Substitutions in a minibinder against a bacterial DUF3127 domain-containing protein

The target is a bacterial DUF3127 domain-containing protein.

Target sequence: MEVQGKIKMIGETETVGNNGFRKRDVVVTTEEQYPQHISVQFVQDKTDLLNNYQVGQDVKVSINLRGREWTSPQGETKYFNTIQGWRIESVQANAPQGQTPPPQAFEPATDLNEEDHDDLPF

Starting binder sequence: SRKMLMKLVLKVFYKQFNILDAYLEDFIDKRGGKVSEKQEEDFLMELLDYMMGKVKKADKNLSKKDLKIVKEMLIMALRAFIRDGLQ

The predicted pose of the binder on its target:
Amino acid sequence: MEVQGKIKMIGETETVGNNGFRKRDVVVTTEEQYPQHISVQFVQDKTDLLNNYQVGQDVKVSINLRGREWTSPQGETKYFNTIQGWRIESVQANAPQGQTPPPQAFEPATDLNEEDHDDLPF
Amino acid sequence: SRKMLMKLVLKVFYKQFNILDAYLEDFIDKRGGKVSEKQEEDFLMELLDYMMGKVKKADKNLSKKDLKIVKEMLIMALRAFIRDGLQ
């Protein structure tokens, strides 16, 4: 499952405890008729994946939907949803030069197929 | 008042719910799903310190008496939260 769009905001890394659990959010704005601002949570070592990205970049974020039912000691039940990110990659519109763009890998021997591949169509 | 302190505690707890839940999941996973009573208590104290900091940031005018009440409320909420996640 993926969210694709332009990075709107990259949060600071939050830490729970001394040198403890790390969390970092990124907001991706989808490029559709009614844009959605999707907050994606990265945790622990995956917070470092965001170091290579900046606001305004076109990205594809691999996600898991996470949900929890929580009943308080007072008996009230609430539902919490989180969009967890585990991979982020640039979405590049231009092809590698040399000819038609391939899949990312350039399949060493067969990049000459259709273009290109999943990465090519606009 | 006590009612206002509970509203503050719940507001801050719910705002932090997603990071606490992610951390609880990581805590359980790193222990293979088996958490001792000592590990549970140590984890609760770590979350409590974190949450006390968040409450103090949310209302910098809390008295020492109010903070003691907030701490008791947080302990109750966090213990229930941790035990629910362990089930």

All structures and binding outcomes described here come from computation, not measurement.

1. Q: The starting binder is the first parent. Its Glu46, on helix 2, rests against Gly17 in a target loop. What does p.Glu46Gln do?

A: Predicted binding is essentially unchanged, and the parent stays. Gln46 still meets Gly17 and also reaches target Asn18, hydrogen bonding to its backbone, without evident benefit.

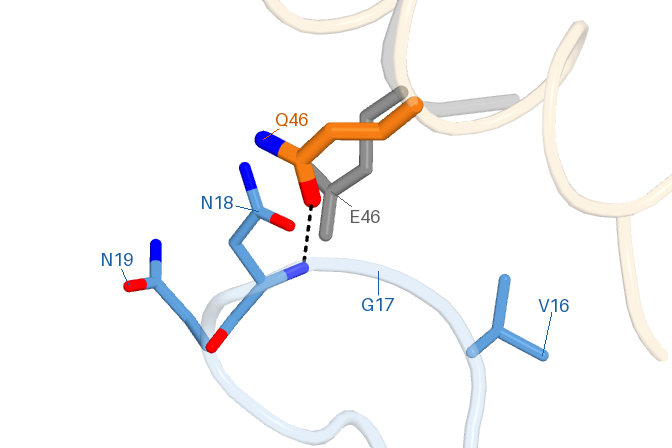
Substitution p.Glu46Gln, with the old side chain gray, the new one orange, and target Val16, Gly17, Asn18 and Asn19 blue. These views use one predicted model apiece and draw its polar contacts as dashes; the text follows the consensus of the predictions, so the two can differ.

2. Q: Binder Phe17, on helix 1, lies against target strand residues Arg68, Trp70 and Phe80, while Ala77, on helix 3, has no stable contact. How does p.Phe17Leu/p.Ala77Pro fare?

A: Predicted affinity is lower, so the candidate is dropped. Pro77 and binder Leu10 reach target Pro73, but Leu17 loses Arg68. Binder Tyr14 leaves Phe80, and binder Asn18 loses its hydrogen bond to the target Asn81 backbone. Either removing an aromatic ring or putting proline in a helix could be responsible.

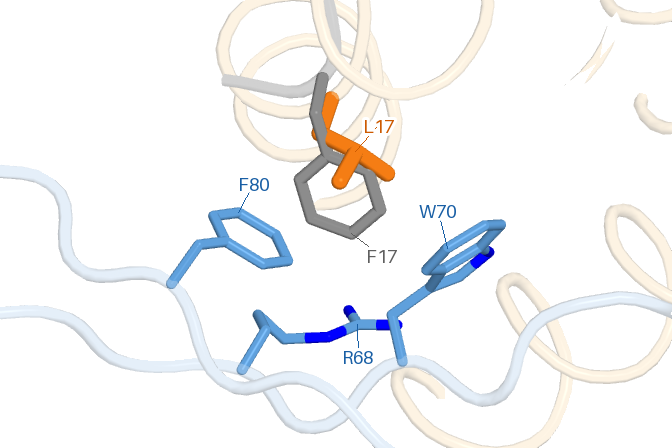
Substitution p.Phe17Leu beside target Arg68, Trp70 and Phe80.

3. Q: On helix 1, binder Asp21 forms salt bridges with target Arg66 and Arg68. Binder Asp26 touches target Phe21 and hydrogen bonds to Gln44. What follows from lengthening both with p.Asp21Glu/p.Asp26Glu?

A: The predicted effect is neutral, and the parent is retained. Glu26 preserves the old contacts, while Glu21 pairs only with Arg68, suggesting that the Arg66 bridge is dispensable.

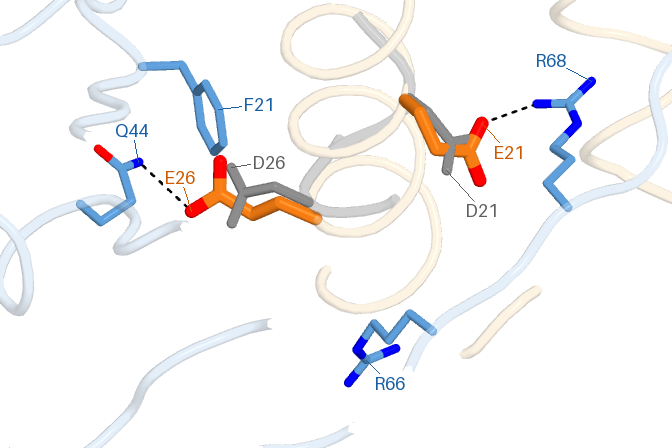
Substitutions p.Asp21Glu/p.Asp26Glu with target Phe21, Gln44, Arg66 and Arg68.

4. Q: Binder Tyr14, on helix 1, sits against target Trp70, Lys78 and Phe80, and binder Glu46 against target Gly17. What is expected of p.Tyr14Met/p.Glu46Thr?

A: Predicted affinity is about the same, and neither substitution is kept. Met14 holds Lys78 and Phe80 but not Trp70, and Thr46 only grazes Gly17. Binder Asn18 trades its hydrogen bond with target Asn81 for one with Gln41, which may offset the losses.

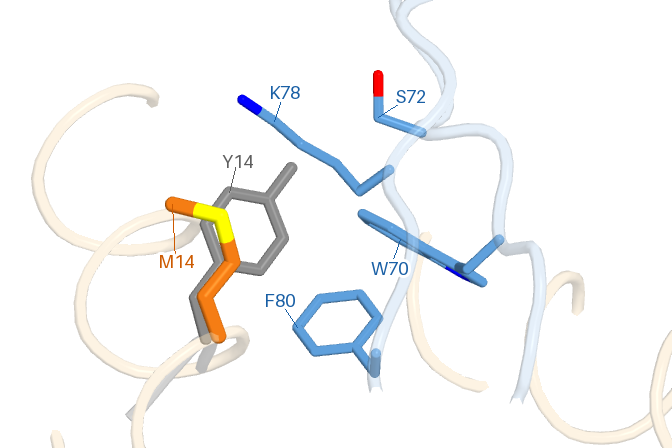
Substitution p.Tyr14Met among target Trp70, Ser72, Lys78 and Phe80.

5. Q: Binder Ala77 makes no lasting contact with the target. What happens with p.Ala77Ile?

A: Predicted binding is improved, and this candidate becomes the parent. Ile77 reaches target Trp70 and Pro73, and binder Met76 also settles against Pro73. The larger hydrophobic side chain probably covers nonpolar surface beyond alanine's reach, without the backbone strain expected of proline.

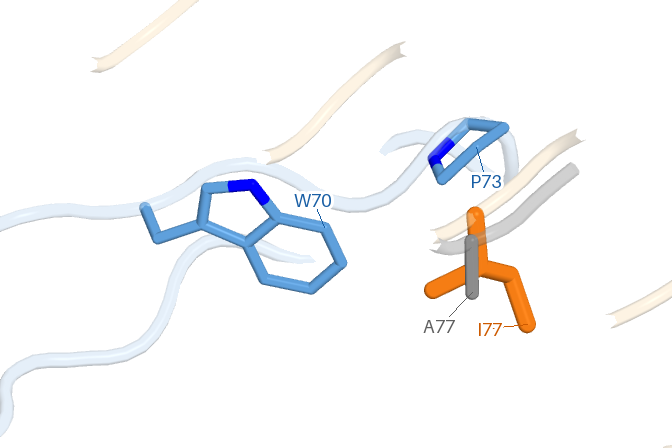
Substitution p.Ala77Ile beside target Trp70 and Pro73.

6. Q: Binder Tyr14 touches target Trp70, Lys78 and Phe80. Binder Phe81, on helix 3, lies against target Arg68 and Trp70, its backbone hydrogen bonded to Arg68. How does p.Tyr14Arg/p.Phe81Ala compare?

A: The predicted effect is negative, and the parent stays. Arg14 keeps Phe80 but brings a positive charge near Lys78, while Ala81 scarcely reaches Trp70. Binder Asp84 loses both Arg68 and Trp70, and binder Glu46 loses a hydrogen bond to target Asn19. Repulsion and lost packing are both plausible causes.

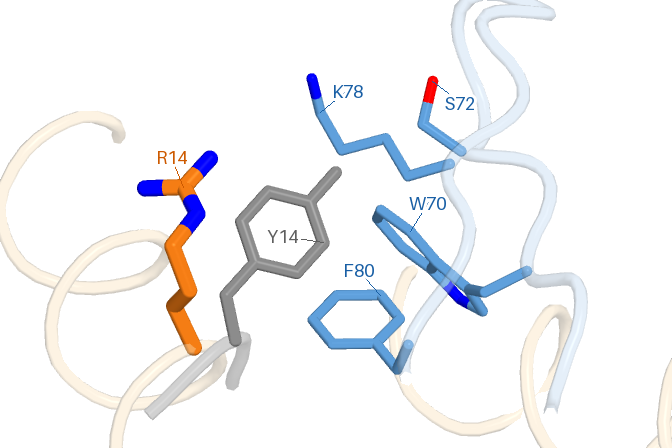
Substitution p.Tyr14Arg among target Trp70, Ser72, Lys78 and Phe80.

7. Q: Binder Glu25, on helix 1, forms a salt bridge with target Arg66, and binder Phe81 contacts target Arg68 and Trp70. What does p.Glu25Ile/p.Phe81Met do?

A: It leaves predicted binding about unchanged and is not carried forward. Ile25 merely brushes Arg66, Met81 does the same with Arg68, and binder Asp84 leaves Trp70. Neither the salt bridge nor the ring appears essential, though the contacts do not show why their loss costs so little.

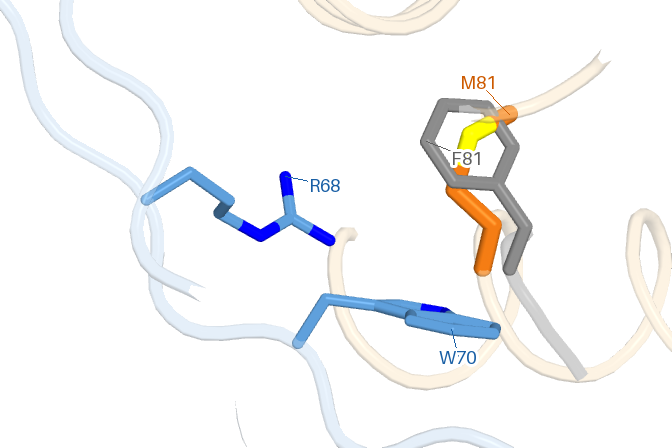
Substitution p.Phe81Met beside target Arg68 and Trp70.

8. Q: Binder Phe13, on helix 1, leans on target Trp70, and binder Asp21 pairs with target Arg66 and Arg68. What is the effect of p.Phe13Ser/p.Asp21His?

A: Predicted binding is reduced, and the candidate is set aside. Ser13 has no stable contact, His21 touches Arg68 without a salt bridge, and binder Phe81 and Asp84 both lose Trp70. The cost may come from uncovering Trp70, from removing the negative charge beside the arginines, or from both.

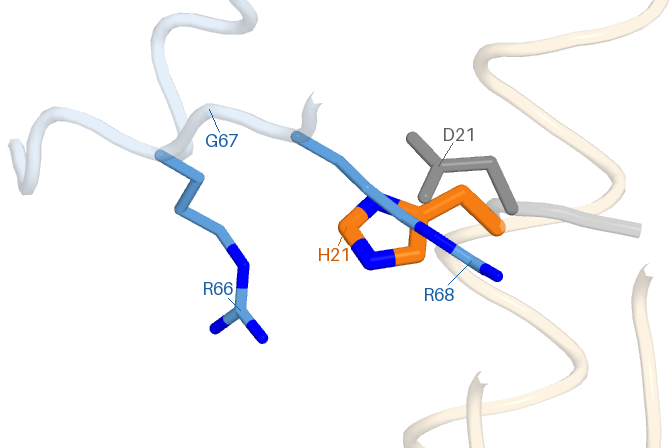
Substitution p.Asp21His near target Arg66, Gly67 and Arg68.

9. Q: In this parent, binder Glu46 touches target Gly17 and hydrogen bonds to the backbone of target Asn18 and Asn19. Binder Asp84, on helix 3, pairs with target Arg68 and touches Trp70. How does p.Glu46Asp/p.Asp84Gly fare?

A: Predicted affinity is higher, and both substitutions pass into the parent. Asp46 keeps the Asn18 backbone bond and hydrogen bonds to both asparagine side chains, while binder Tyr23 gains Gly17 and a hydrogen bond to Asn19. Gly84 hardly meets Arg68. The shorter acid may fit this loop better, although the pair alone cannot establish that.

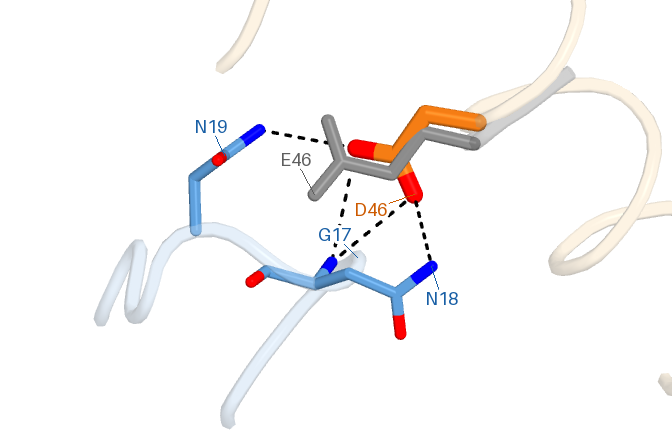
Substitution p.Glu46Asp beside target Gly17, Asn18 and Asn19.

10. Q: Binder Glu25 lies against target Arg66 in a salt bridge, and binder Ala80, on helix 3, just grazes target Trp70. What results from p.Glu25Arg/p.Ala80Lys?

A: The predicted effect is positive, making this the new parent. Lys80 lies along Trp70 and hydrogen bonds to the backbone of target Thr71. Arg25 stays against Arg66 despite their like charges, as arginines sometimes can. The longer reach at position 80 is a plausible source of the gain, but neither substitution is isolated.

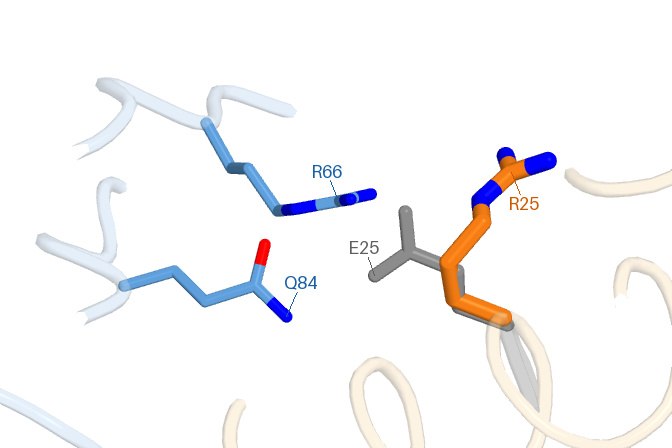
Substitution p.Glu25Arg with target Arg66 and Gln84.

11. Q: Binder Leu24, on helix 1, has only glancing contact with target Arg68, while binder Lys80 engages target Trp70 and Thr71. What does p.Leu24Asn/p.Lys80Leu do?

A: Predicted affinity holds level, and the parent stands. Asn24 remains marginal, Leu80 shifts to target Pro73, and binder Asp46 loses its bonds to the target Asn18 and Asn19 side chains. The new nonpolar contact may compensate for the lost ones.

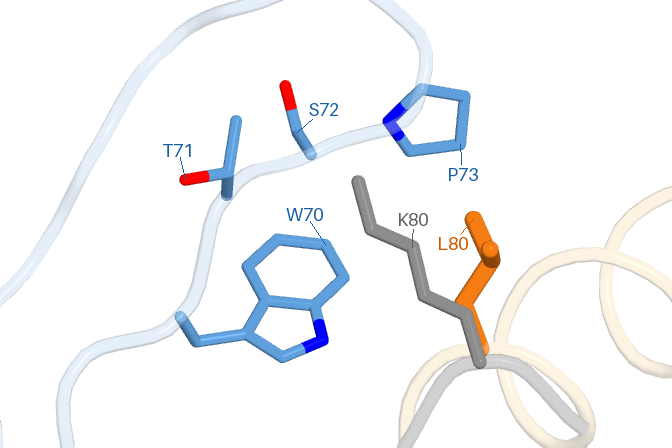
Substitution p.Lys80Leu near target Trp70, Thr71, Ser72 and Pro73.

12. Q: Binder Tyr14 rests on target Trp70, Lys78 and Phe80, and binder Leu24 skims target Arg68. How does p.Tyr14Phe/p.Leu24Val compare?

A: Predicted affinity is far lower, and the candidate is dropped. Both new residues keep the old contacts, which therefore do not explain the fall. Elsewhere, binder Ile77 and Lys80 leave Trp70, and Lys80 loses target Thr71, although binder Leu10 gains Trp70 and binder Arg25 bonds to target Gly67. The missing hydroxyl or valine's poor fit in a helix might shift the binder.

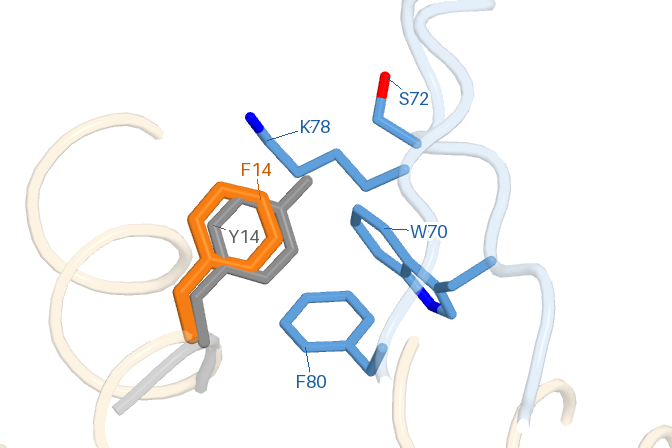
Substitution p.Tyr14Phe among target Trp70, Ser72, Lys78 and Phe80.

13. Q: Binder Phe13 touches target Trp70, and binder Tyr50, on helix 2, touches target loop residue Val16. What happens with p.Phe13Met/p.Tyr50Val?

A: The predicted effect is negligible, so the parent remains. Val50 still meets Val16, but Met13 and binder Lys80 lose Trp70. New contacts from binder Leu10 to target Ser72 and from binder Tyr23 to target Asn19 may make up the difference.

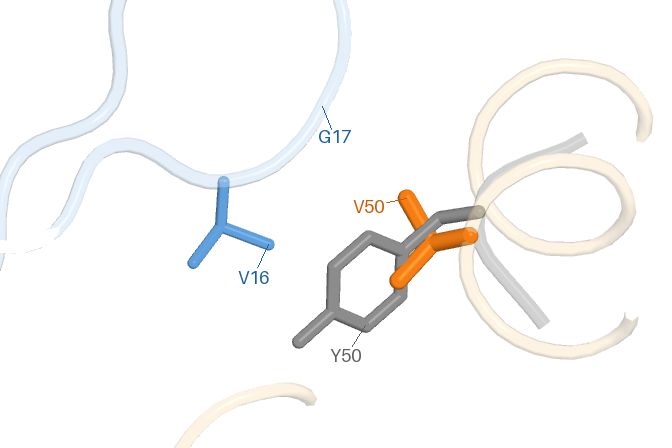
Substitution p.Tyr50Val beside target Val16 and Gly17.

14. Q: With binder Tyr14 still against target Trp70, Lys78 and Phe80, what does p.Tyr14Met do alone?

A: Predicted binding is reduced, and tyrosine stays. Met14 touches the same residues, yet binder Ile77 and Lys80 come off Trp70. Candidate 4 tolerates methionine but has alanine at both those positions, so the cost may lie in disturbing helix 3 contacts that the earlier parent lacks.

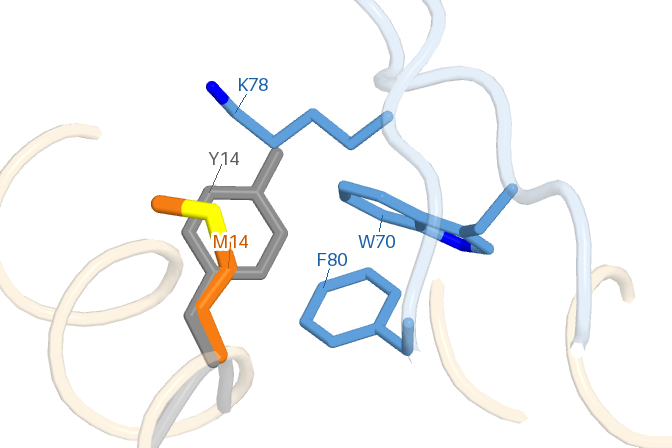
Substitution p.Tyr14Met with target Trp70, Lys78 and Phe80, the old binder overlaid on the new pose.

15. Q: Binder Tyr14 contacts target Trp70, Lys78 and Phe80, and binder Asp21 now pairs only with target Arg68. What follows from p.Tyr14Asp/p.Asp21Glu?

A: Predicted binding is effectively unchanged, and the parent is kept. Asp14 gives up Trp70, retains Phe80 and forms a salt bridge with Lys78, while Glu21 maintains the Arg68 bridge. The new charge pair probably compensates for the missing ring.

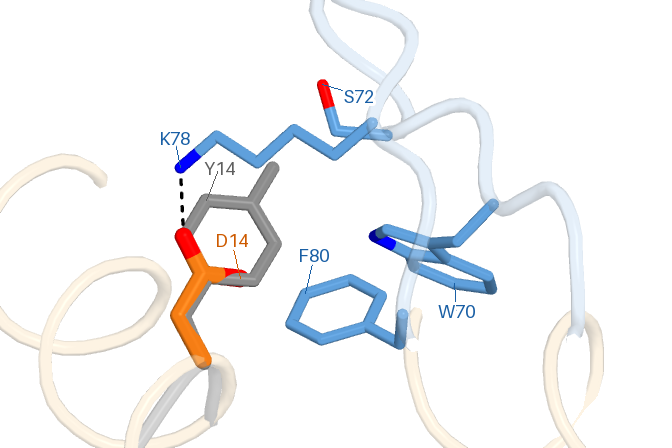
Substitution p.Tyr14Asp among target Trp70, Ser72, Lys78 and Phe80.

16. Q: Binder Lys80 lies along target Trp70 and bonds to the Thr71 backbone, while binder Gly85, on helix 3, scarcely meets target Arg68. How does p.Lys80Gln/p.Gly85Ala fare?

A: Predicted affinity is similar, and neither substitution is adopted. Gln80 reproduces the lysine's contacts, and Ala85 stays peripheral. Reach seems to matter more than positive charge at position 80.

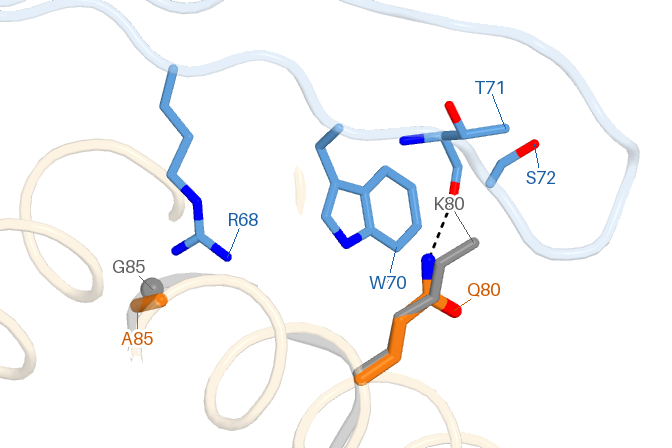
Substitutions p.Lys80Gln/p.Gly85Ala with target Arg68, Trp70, Thr71 and Ser72.

17. Q: Binder Gly84 only brushes target Arg68. What is the effect of restoring aspartate with p.Gly84Asp?

A: The predicted effect is neutral, so glycine stays. Asp84 touches and hydrogen bonds to target Trp70 without recovering the Arg68 bridge, and binder Tyr14 gains a bond to target Glu76. This indifference suggests that Asp46 accounts for the gain in candidate 9, although the parent has since changed.

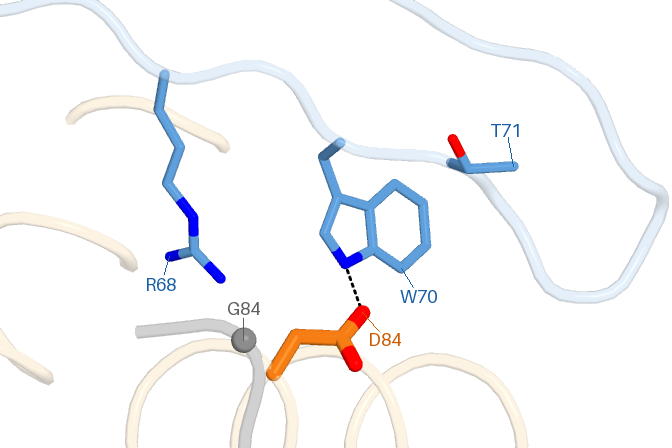
Substitution p.Gly84Asp near target Arg68, Trp70 and Thr71.

The best design overall is candidate 10, whose predicted affinity is far higher than the start's and whose interface is modelled with confidence. It carries p.Glu25Arg/p.Glu46Asp/p.Ala77Ile/p.Ala80Lys/p.Asp84Gly.

Final binder sequence: SRKMLMKLVLKVFYKQFNILDAYLRDFIDKRGGKVSEKQEEDFLMDLLDYMMGKVKKADKNLSKKDLKIVKEMLIMILRKFIRGGLQ

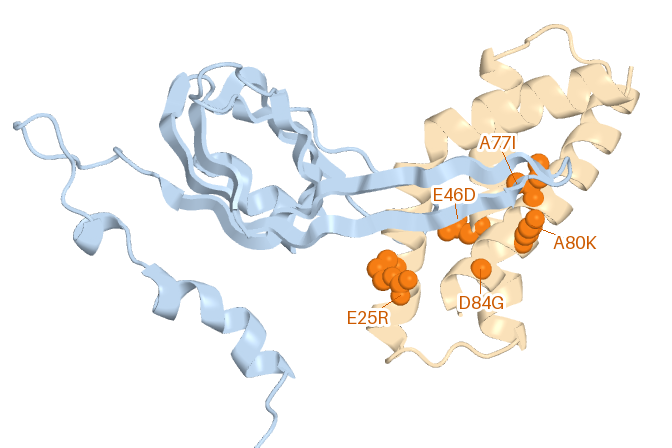
The whole final complex, with the target pale blue, the binder pale orange, and side chains that differ from the start as orange spheres.

The predictions favor a binder that surrounds target Trp70 and its neighbors, with aromatic Phe13, Tyr14 and Phe17 on helix 1 and Ile77, Lys80 and Phe81 on helix 3. The clearest gain comes from a bulky hydrophobic residue at 77, while lysine, glutamine or leucine can serve at 80. They also favor aspartate at binder position 46 for the target's Gly17 to Asn19 loop, and an acid at 21 facing target Arg68. Binder Asn18, Ile19, Ala22 and Tyr23 add further modelled contacts but are never varied.

The predictions disfavor methionine at binder position 14 once helix 3 packs closely against target Trp70. They also disfavor phenylalanine or arginine at 14, valine at 24, leucine at 17, proline at 77, serine at 13, histidine at 21 and alanine at 81, though each of these is seen only in a pair and cannot be blamed alone.